Our target was a DUF6593 domain-containing protein from Pleurotus.

Target sequence: MYTNNPYAHAGWPNANQNAVNISGNAPPSVFGALPFSGPSSRAAVLAFTFVNFTPNIMNCIVTGPDGKPYYRISTDNPAGGFTTIQGVTSQSVALIEWRTVPMIEIHGLVARQPISQWIALSPQKDRRFMVIKGETYVWVPGADIISLYSVTNASTLLARITKHTAVQLEISTNSIHAGLLDACVAATMLLLCGQPLD

Starting minibinder: SEEERKLRIAAATMLLAMGSEKIIDKVARESANASYEEFLKIMKEAGYLDFAKRYFGKDADKALRALRRELREIARRRR

Every structure and every verdict on binding here was computed, and none was measured.

We began with Ile23Phe, in the binder's second helix, where the isoleucine only grazed the target's Gln124. For this substitution, the model expected binding to fall. The phenylalanine made the same glancing contact, so its larger ring apparently found nothing more to hold. The starting design remained the current lead.

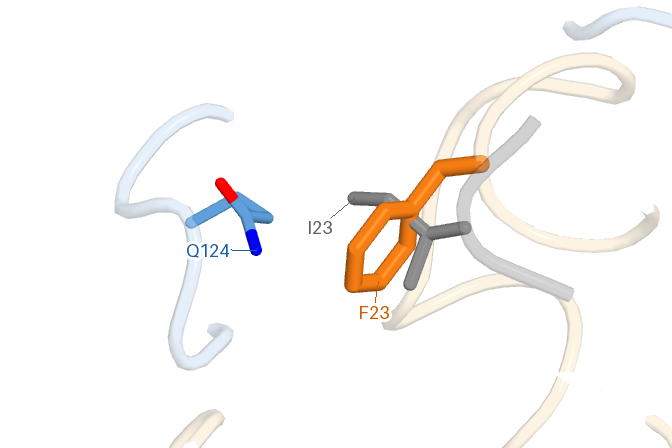
Ile23Phe beside the target's Gln124, with the old side chain in gray, the new one in orange and target residues in blue. These views use one predicted model apiece and draw its polar contacts as dashes; a bond that most other predictions lack is treated as absent in the text.

Next came Arg54Lys, in the binder's fourth helix, where the arginine had no lasting contact with the target. Honestly, the mutant looked like a wash in the prediction. Lysine made no lasting contact either, and trading one positive side chain for another probably changed little. We stayed with arginine.

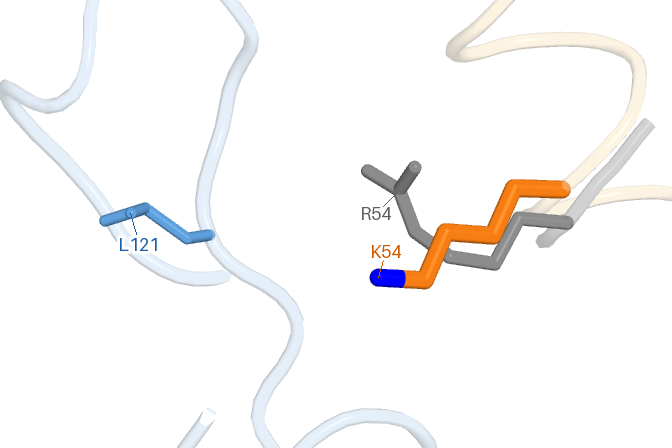
Arg54Lys near the target's Leu121.

Thr13Ile took us to the binder's first helix, where the threonine rested against the target's Phe129. Once isoleucine was in the sequence, predicted affinity was about the same. It kept Phe129 and also reached the target's Thr136 and Val151, but that wider footprint brought no clear gain, and threonine stayed.

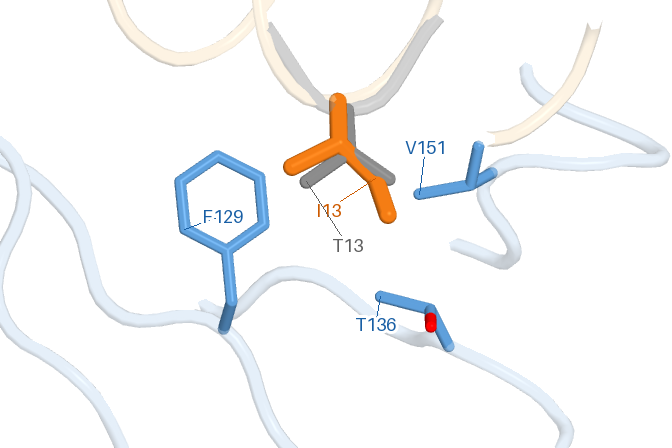
Thr13Ile with the target's Phe129, Thr136 and Val151.

One turn along that helix was Leu16Phe. The leucine sat against the target's Val30, Phe31, Phe129 and Val151. Here the model expected binding to rise, and this candidate became the current lead.

The binder shifted on the target. Its new ring kept Phe129 and Val151, exchanged Val30 and Phe31 for Pro27, Val138 and Ala154, and the residue's backbone hydrogen-bonded to the target's Arg127. Elsewhere, the binder's Ala12 met the target's Val151, its Leu15 met Phe31, and its Ala17 met Pro123. A broad nonpolar ring plausibly suited this hydrophobic patch, although the gain may have owed as much to the resettled helix as to the ring itself.

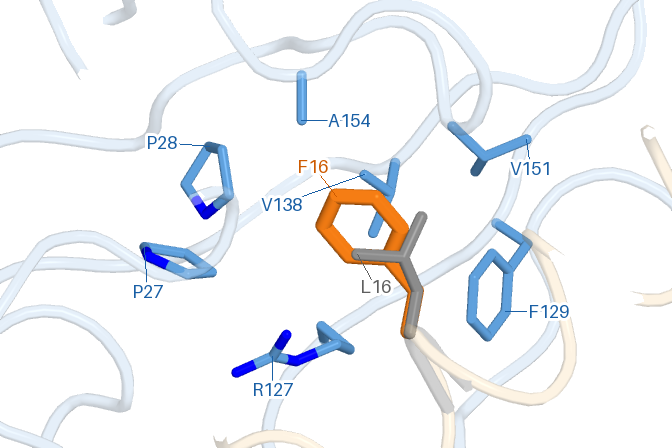
Leu16Phe among the target's Pro27, Pro28, Arg127, Phe129, Val138, Val151 and Ala154.

With Phe16 in place, we returned to Thr13Ile, the threonine still lying against the target's Phe129. This time the mutant was predicted to be a large step backward. Isoleucine touched the target's Phe129, Thr136 and Val151 just as before. However, the binder's Arg5 lost its salt bridge to the target's Glu135, and its Ala12 and Leu15 came away from the target's Val151 and Phe31. The shifted helix may have had less room for extra bulk, so the same substitution fared differently with different neighbors.

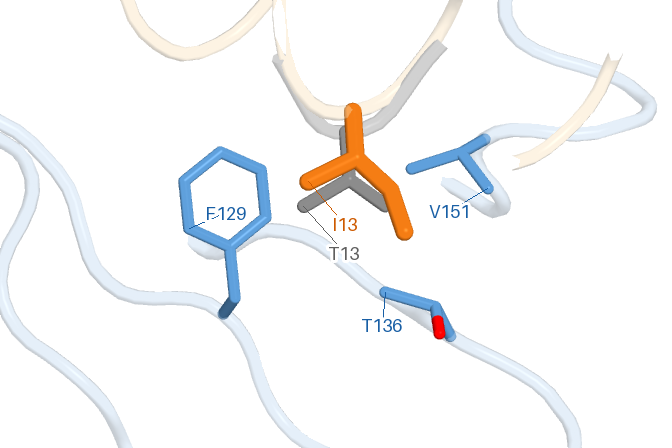
Thr13Ile in the Phe16 design, with the target's Phe129, Thr136 and Val151.

Then we had Arg54Glu. In the current lead, the binder's arginine brushed the target's Ser116 and Leu121. With glutamate in the sequence, computed affinity was lower, so arginine stayed. The new side chain held no steady contact. Losing so faint a touch seemed a thin explanation, and the reversal of charge was the likelier cause.

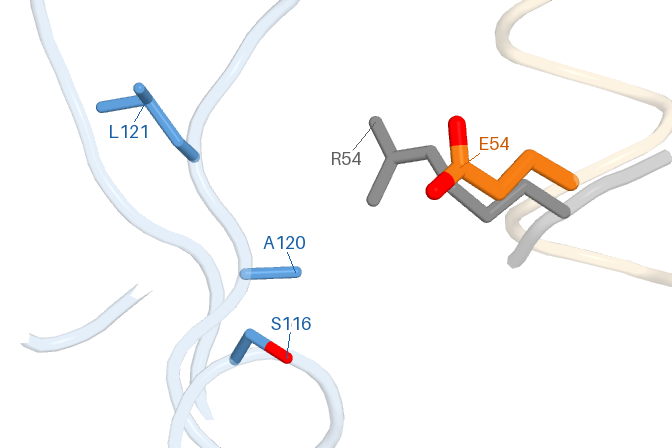
Arg54Glu near the target's Ser116, Ala120 and Leu121.

Phe51Ile, also in the binder's fourth helix, replaced a ring that lay against the target's Pro123 and Phe129. The model expected binding to fall sharply, and it could not place this candidate on the target with confidence. That left no new contacts to interpret. Aromatic faces pack well against proline and other aromatics, and a shorter, branched isoleucine probably could not span the two.

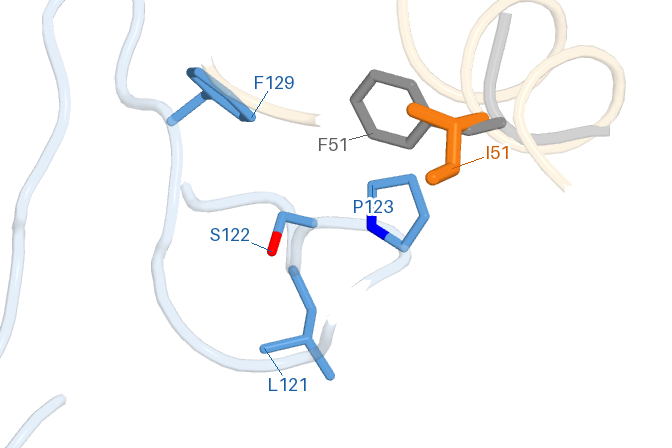
Ile51 of Phe51Ile laid onto the earlier pose, with the target's Leu121, Ser122, Pro123 and Phe129.

Back in the first helix, Ile9Arg changed a binder residue that leaned on the target's Thr152. In the prediction, this mutant looked like a step backward. The arginine kept Thr152, lay along the target's Glu135, formed a salt bridge with it, and hydrogen-bonded to the backbone of the target's Gly134. But the pose moved, and the binder's Leu15 lost the target's Phe31. Polar groups give up water to make such bonds, and that cost, together with the shift, may have outweighed them. Isoleucine stayed.

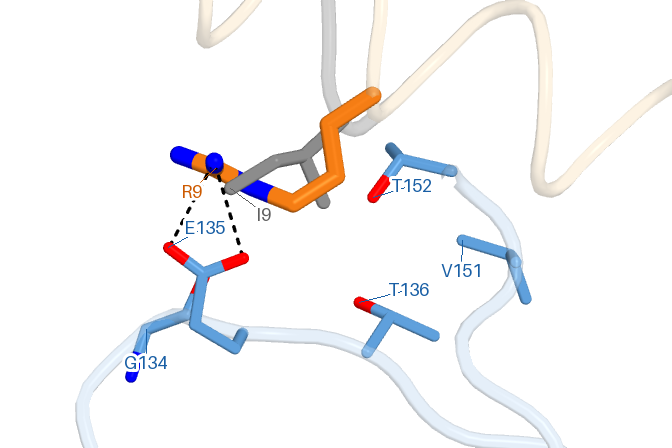
Ile9Arg with the target's Gly134, Glu135, Thr136, Val151 and Thr152.

Arg54Gln revisited the binder arginine that skimmed the target's Ser116 and Leu121. Once glutamine was there, predicted affinity was essentially unchanged, and so the current lead stood. Glutamine had no steady partner on the target. This suggested that the positive charge was dispensable, and that glutamate's trouble had been its negative charge.

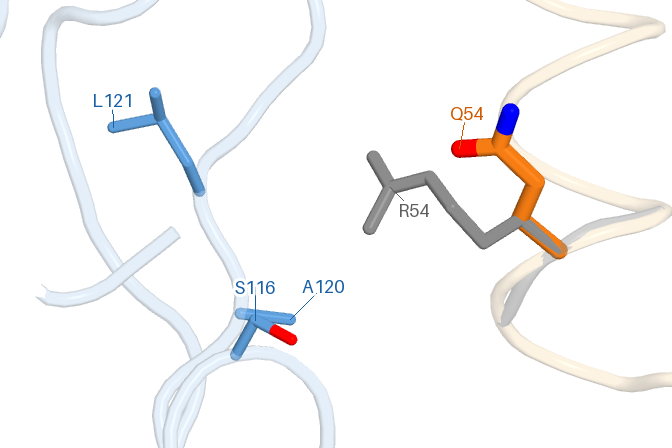
Arg54Gln near the target's Ser116, Ala120 and Leu121.

Arg54Lys then came up on the Phe16 background, replacing that same light touch on the target's Ser116 and Leu121. The model expected binding to hold. Lysine made no persistent contact, which again implied that the arginine's touch was worth little. The substitution was not carried forward.

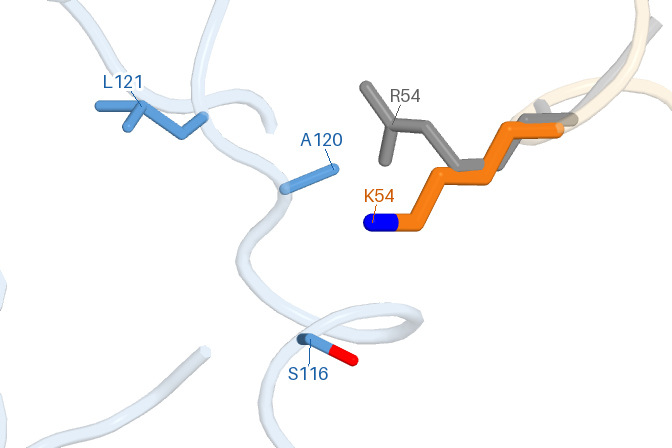
Arg54Lys in the Phe16 design, near the target's Ser116, Ala120 and Leu121.

Arg8Asn, in the binder's first helix, changed a side chain that only just reached the target's Thr152. Frankly, the prediction looked like a tie. The shorter asparagine had no regular contact with the target, so this position probably lay at the margin of the interface. We kept the arginine.

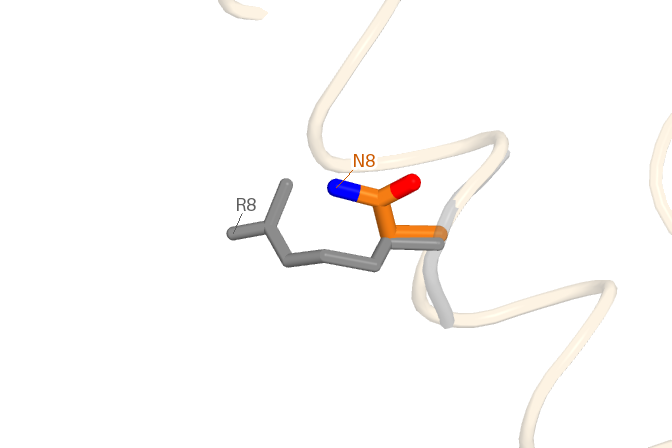
Arg8Asn, with no target residue close enough to be drawn.

A turn further on was Ala12Ile, where the binder's small methyl group sat against the target's Val151. With isoleucine in the sequence, modelled affinity was much lower. It still touched Val151, but the binder's Ala17 lost the target's Pro123. The likely reason was space: a branched side chain at such a close approach could prop the helix away from the surface.

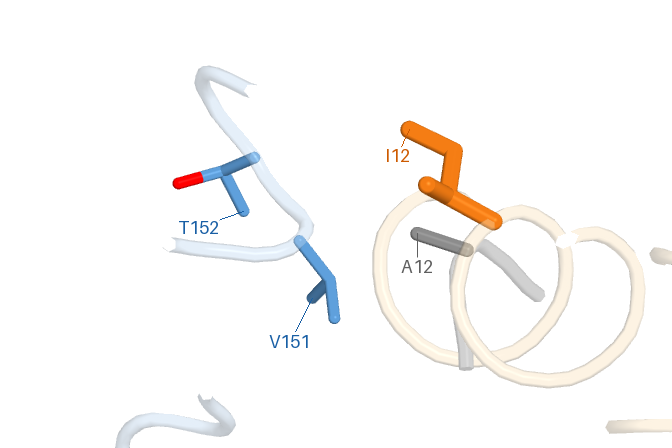
Ala12Ile with the target's Val151 and Thr152.

Ala12Arg started from the same alanine on the target's Val151. The model expected binding to fall, though less steeply than with isoleucine. Arginine lay against Val151 and hydrogen-bonded to its backbone, yet the binder's Ala17 again parted from the target's Pro123. A flexible chain could perhaps bend aside more easily than a branched one, but both results pointed to a preference for something small. Alanine stayed.

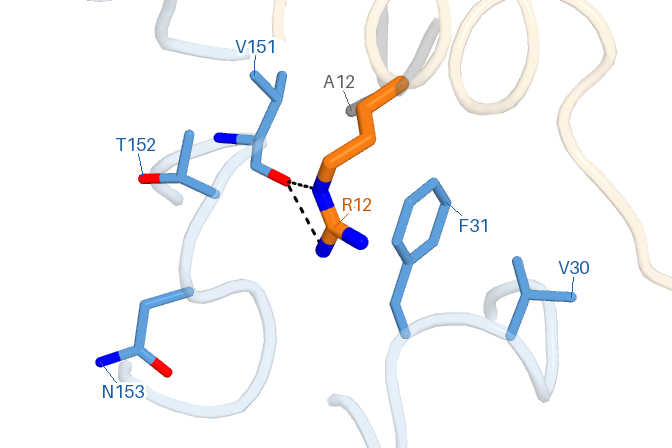
Ala12Arg with the target's Val30, Phe31, Val151, Thr152 and Asn153.

Ile24Thr was in the binder's second helix. This isoleucine had touched the target's Val30 in the starting design, but had no stable target contact in the current lead. The mutant was predicted to be a major setback. Threonine made no stable contact either, while the binder's Ile9 lost the target's Thr152 and its Ala17 lost Pro123. Nothing at position 24 itself explained that. Possibly the isoleucine supported the binder's own fold, which a smaller, polar residue did less well.

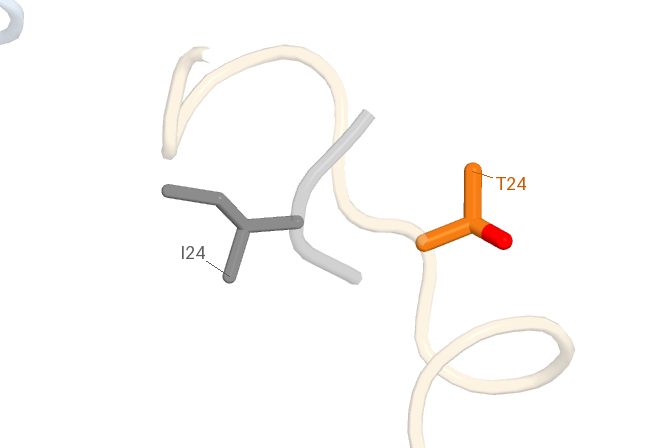
Ile24Thr, with the old binder laid onto the new pose and no target residue close enough to be drawn.

Thr13Lys brought us back to the binder threonine resting on the target's Phe129. Once lysine was in the sequence, predicted affinity was far lower, and no reliable pose emerged. A long, charged side chain would probably be hard to bury against that ring. Together with the isoleucine result on this background, it suggested a snug site that suited the compact threonine.

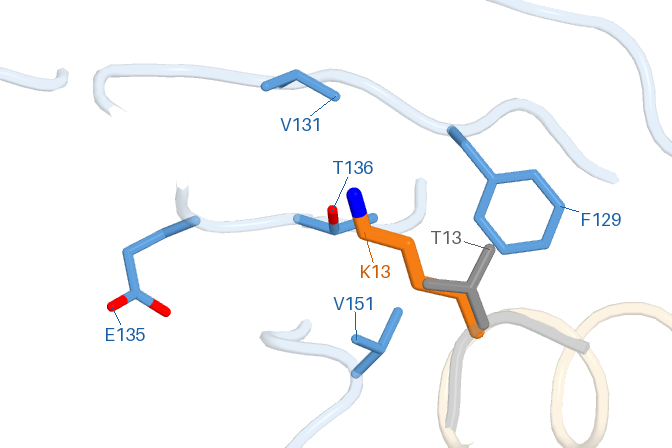
Lys13 of Thr13Lys laid onto the earlier pose, with the target's Phe129, Val131, Glu135, Thr136 and Val151.

Tyr55Met, in the binder's fourth helix, replaced a tyrosine that lay against the target's Ala120 and Phe129. For this substitution, the model expected binding to rise, and the candidate became the current lead, carrying Phe16 and Met55.

Methionine kept Phe129 and let go of Ala120. Meanwhile the binder's Thr13 gained the target's Thr136 and its Phe51 gained Ser122, although its Ala17 lost Pro123. A slimmer, flexible nonpolar chain may have fitted against Phe129 while letting its neighbors settle closer. Evidently the Ala17 contact, also lost in several setbacks, was not essential in itself.

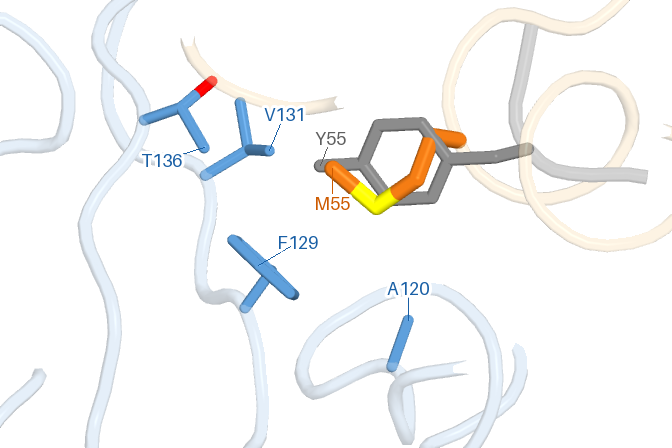
Tyr55Met with the target's Ala120, Phe129, Val131 and Thr136.

Phe16Leu restored the binder's original leucine, now alongside Met55. The phenylalanine had been touching the target's Pro27, Phe129, Val138, Val151 and Ala154. Honestly, this mutant looked like a wash in the prediction, so Phe16 stayed.

The pose shifted, with leucine against the target's Phe31, Phe129 and Val151 and its backbone hydrogen-bonded to Arg127. The binder's Arg54 settled on the target's Ser116, while its Ala12 and Thr13 lost Val151 and Thr136. With Met55 present, either hydrophobic residue seemed able to serve, so the ring's earlier advantage apparently depended on its surroundings.

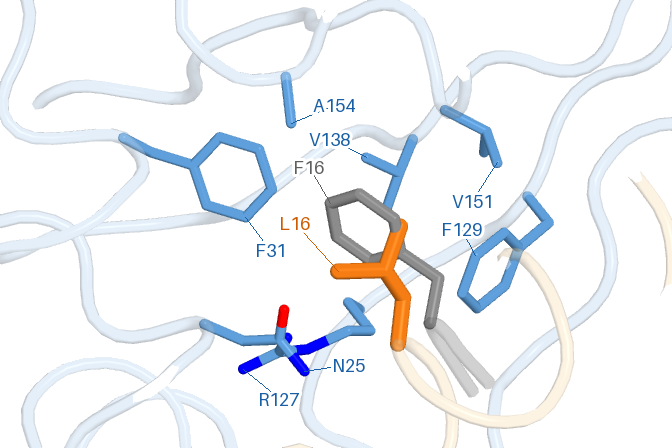
Phe16Leu with the target's Asn25, Phe31, Arg127, Phe129, Val138, Val151 and Ala154.

The best design overall therefore carried Leu16Phe and Tyr55Met. It was predicted to bind far better than the starting design, with a confidently modelled interface.

Final sequence: SEEERKLRIAAATMLFAMGSEKIIDKVARESANASYEEFLKIMKEAGYLDFAKRMFGKDADKALRALRRELREIARRRR

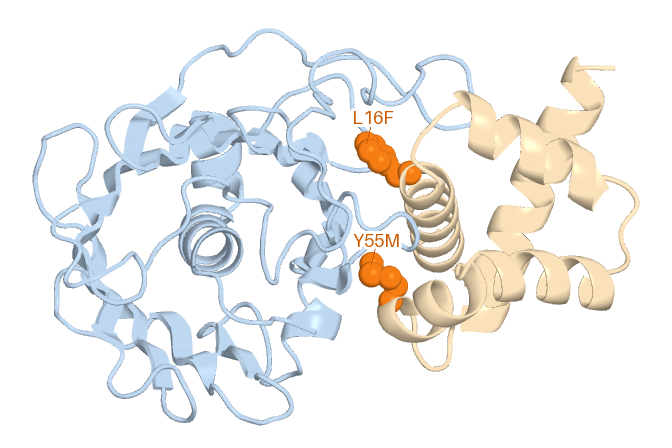
The whole final complex, with the target in pale blue, the binder in pale orange and the side chains that differ from the start as orange spheres.

So what did this target want? The predictions favored a close, largely nonpolar fit around its Phe129, supplied by the binder's Thr13, Phe16, Ala17, Phe51 and Met55. They favored an aromatic ring at 51, against the target's Ser122, Pro123 and Phe129, and methionine over tyrosine at 55. Position 16 called for a sizeable hydrophobic residue, with leucine matching phenylalanine once Met55 was present. Small side chains did best where the first helix came close, with alanine at 12 and threonine at 13.

Around that core, the best design retained a salt bridge from its Arg5 to the target's Glu135, and hydrogen bonds from its Gly19 backbone to the target's Arg127 and from its Tyr48 to the target's Gln124. None of those binder residues was varied, so their worth went untested.

Binder positions 8 and 54 tolerated change, apart from a negative charge at 54. The predictions argued against bulk at 12, 13 or 23, long positive side chains at 9, 12 or 13, removing the ring at 51, and trading Ile24 for a small polar residue. Above all, they favored side chains that let the whole binder sit well, since added contacts at one position often came with losses at another.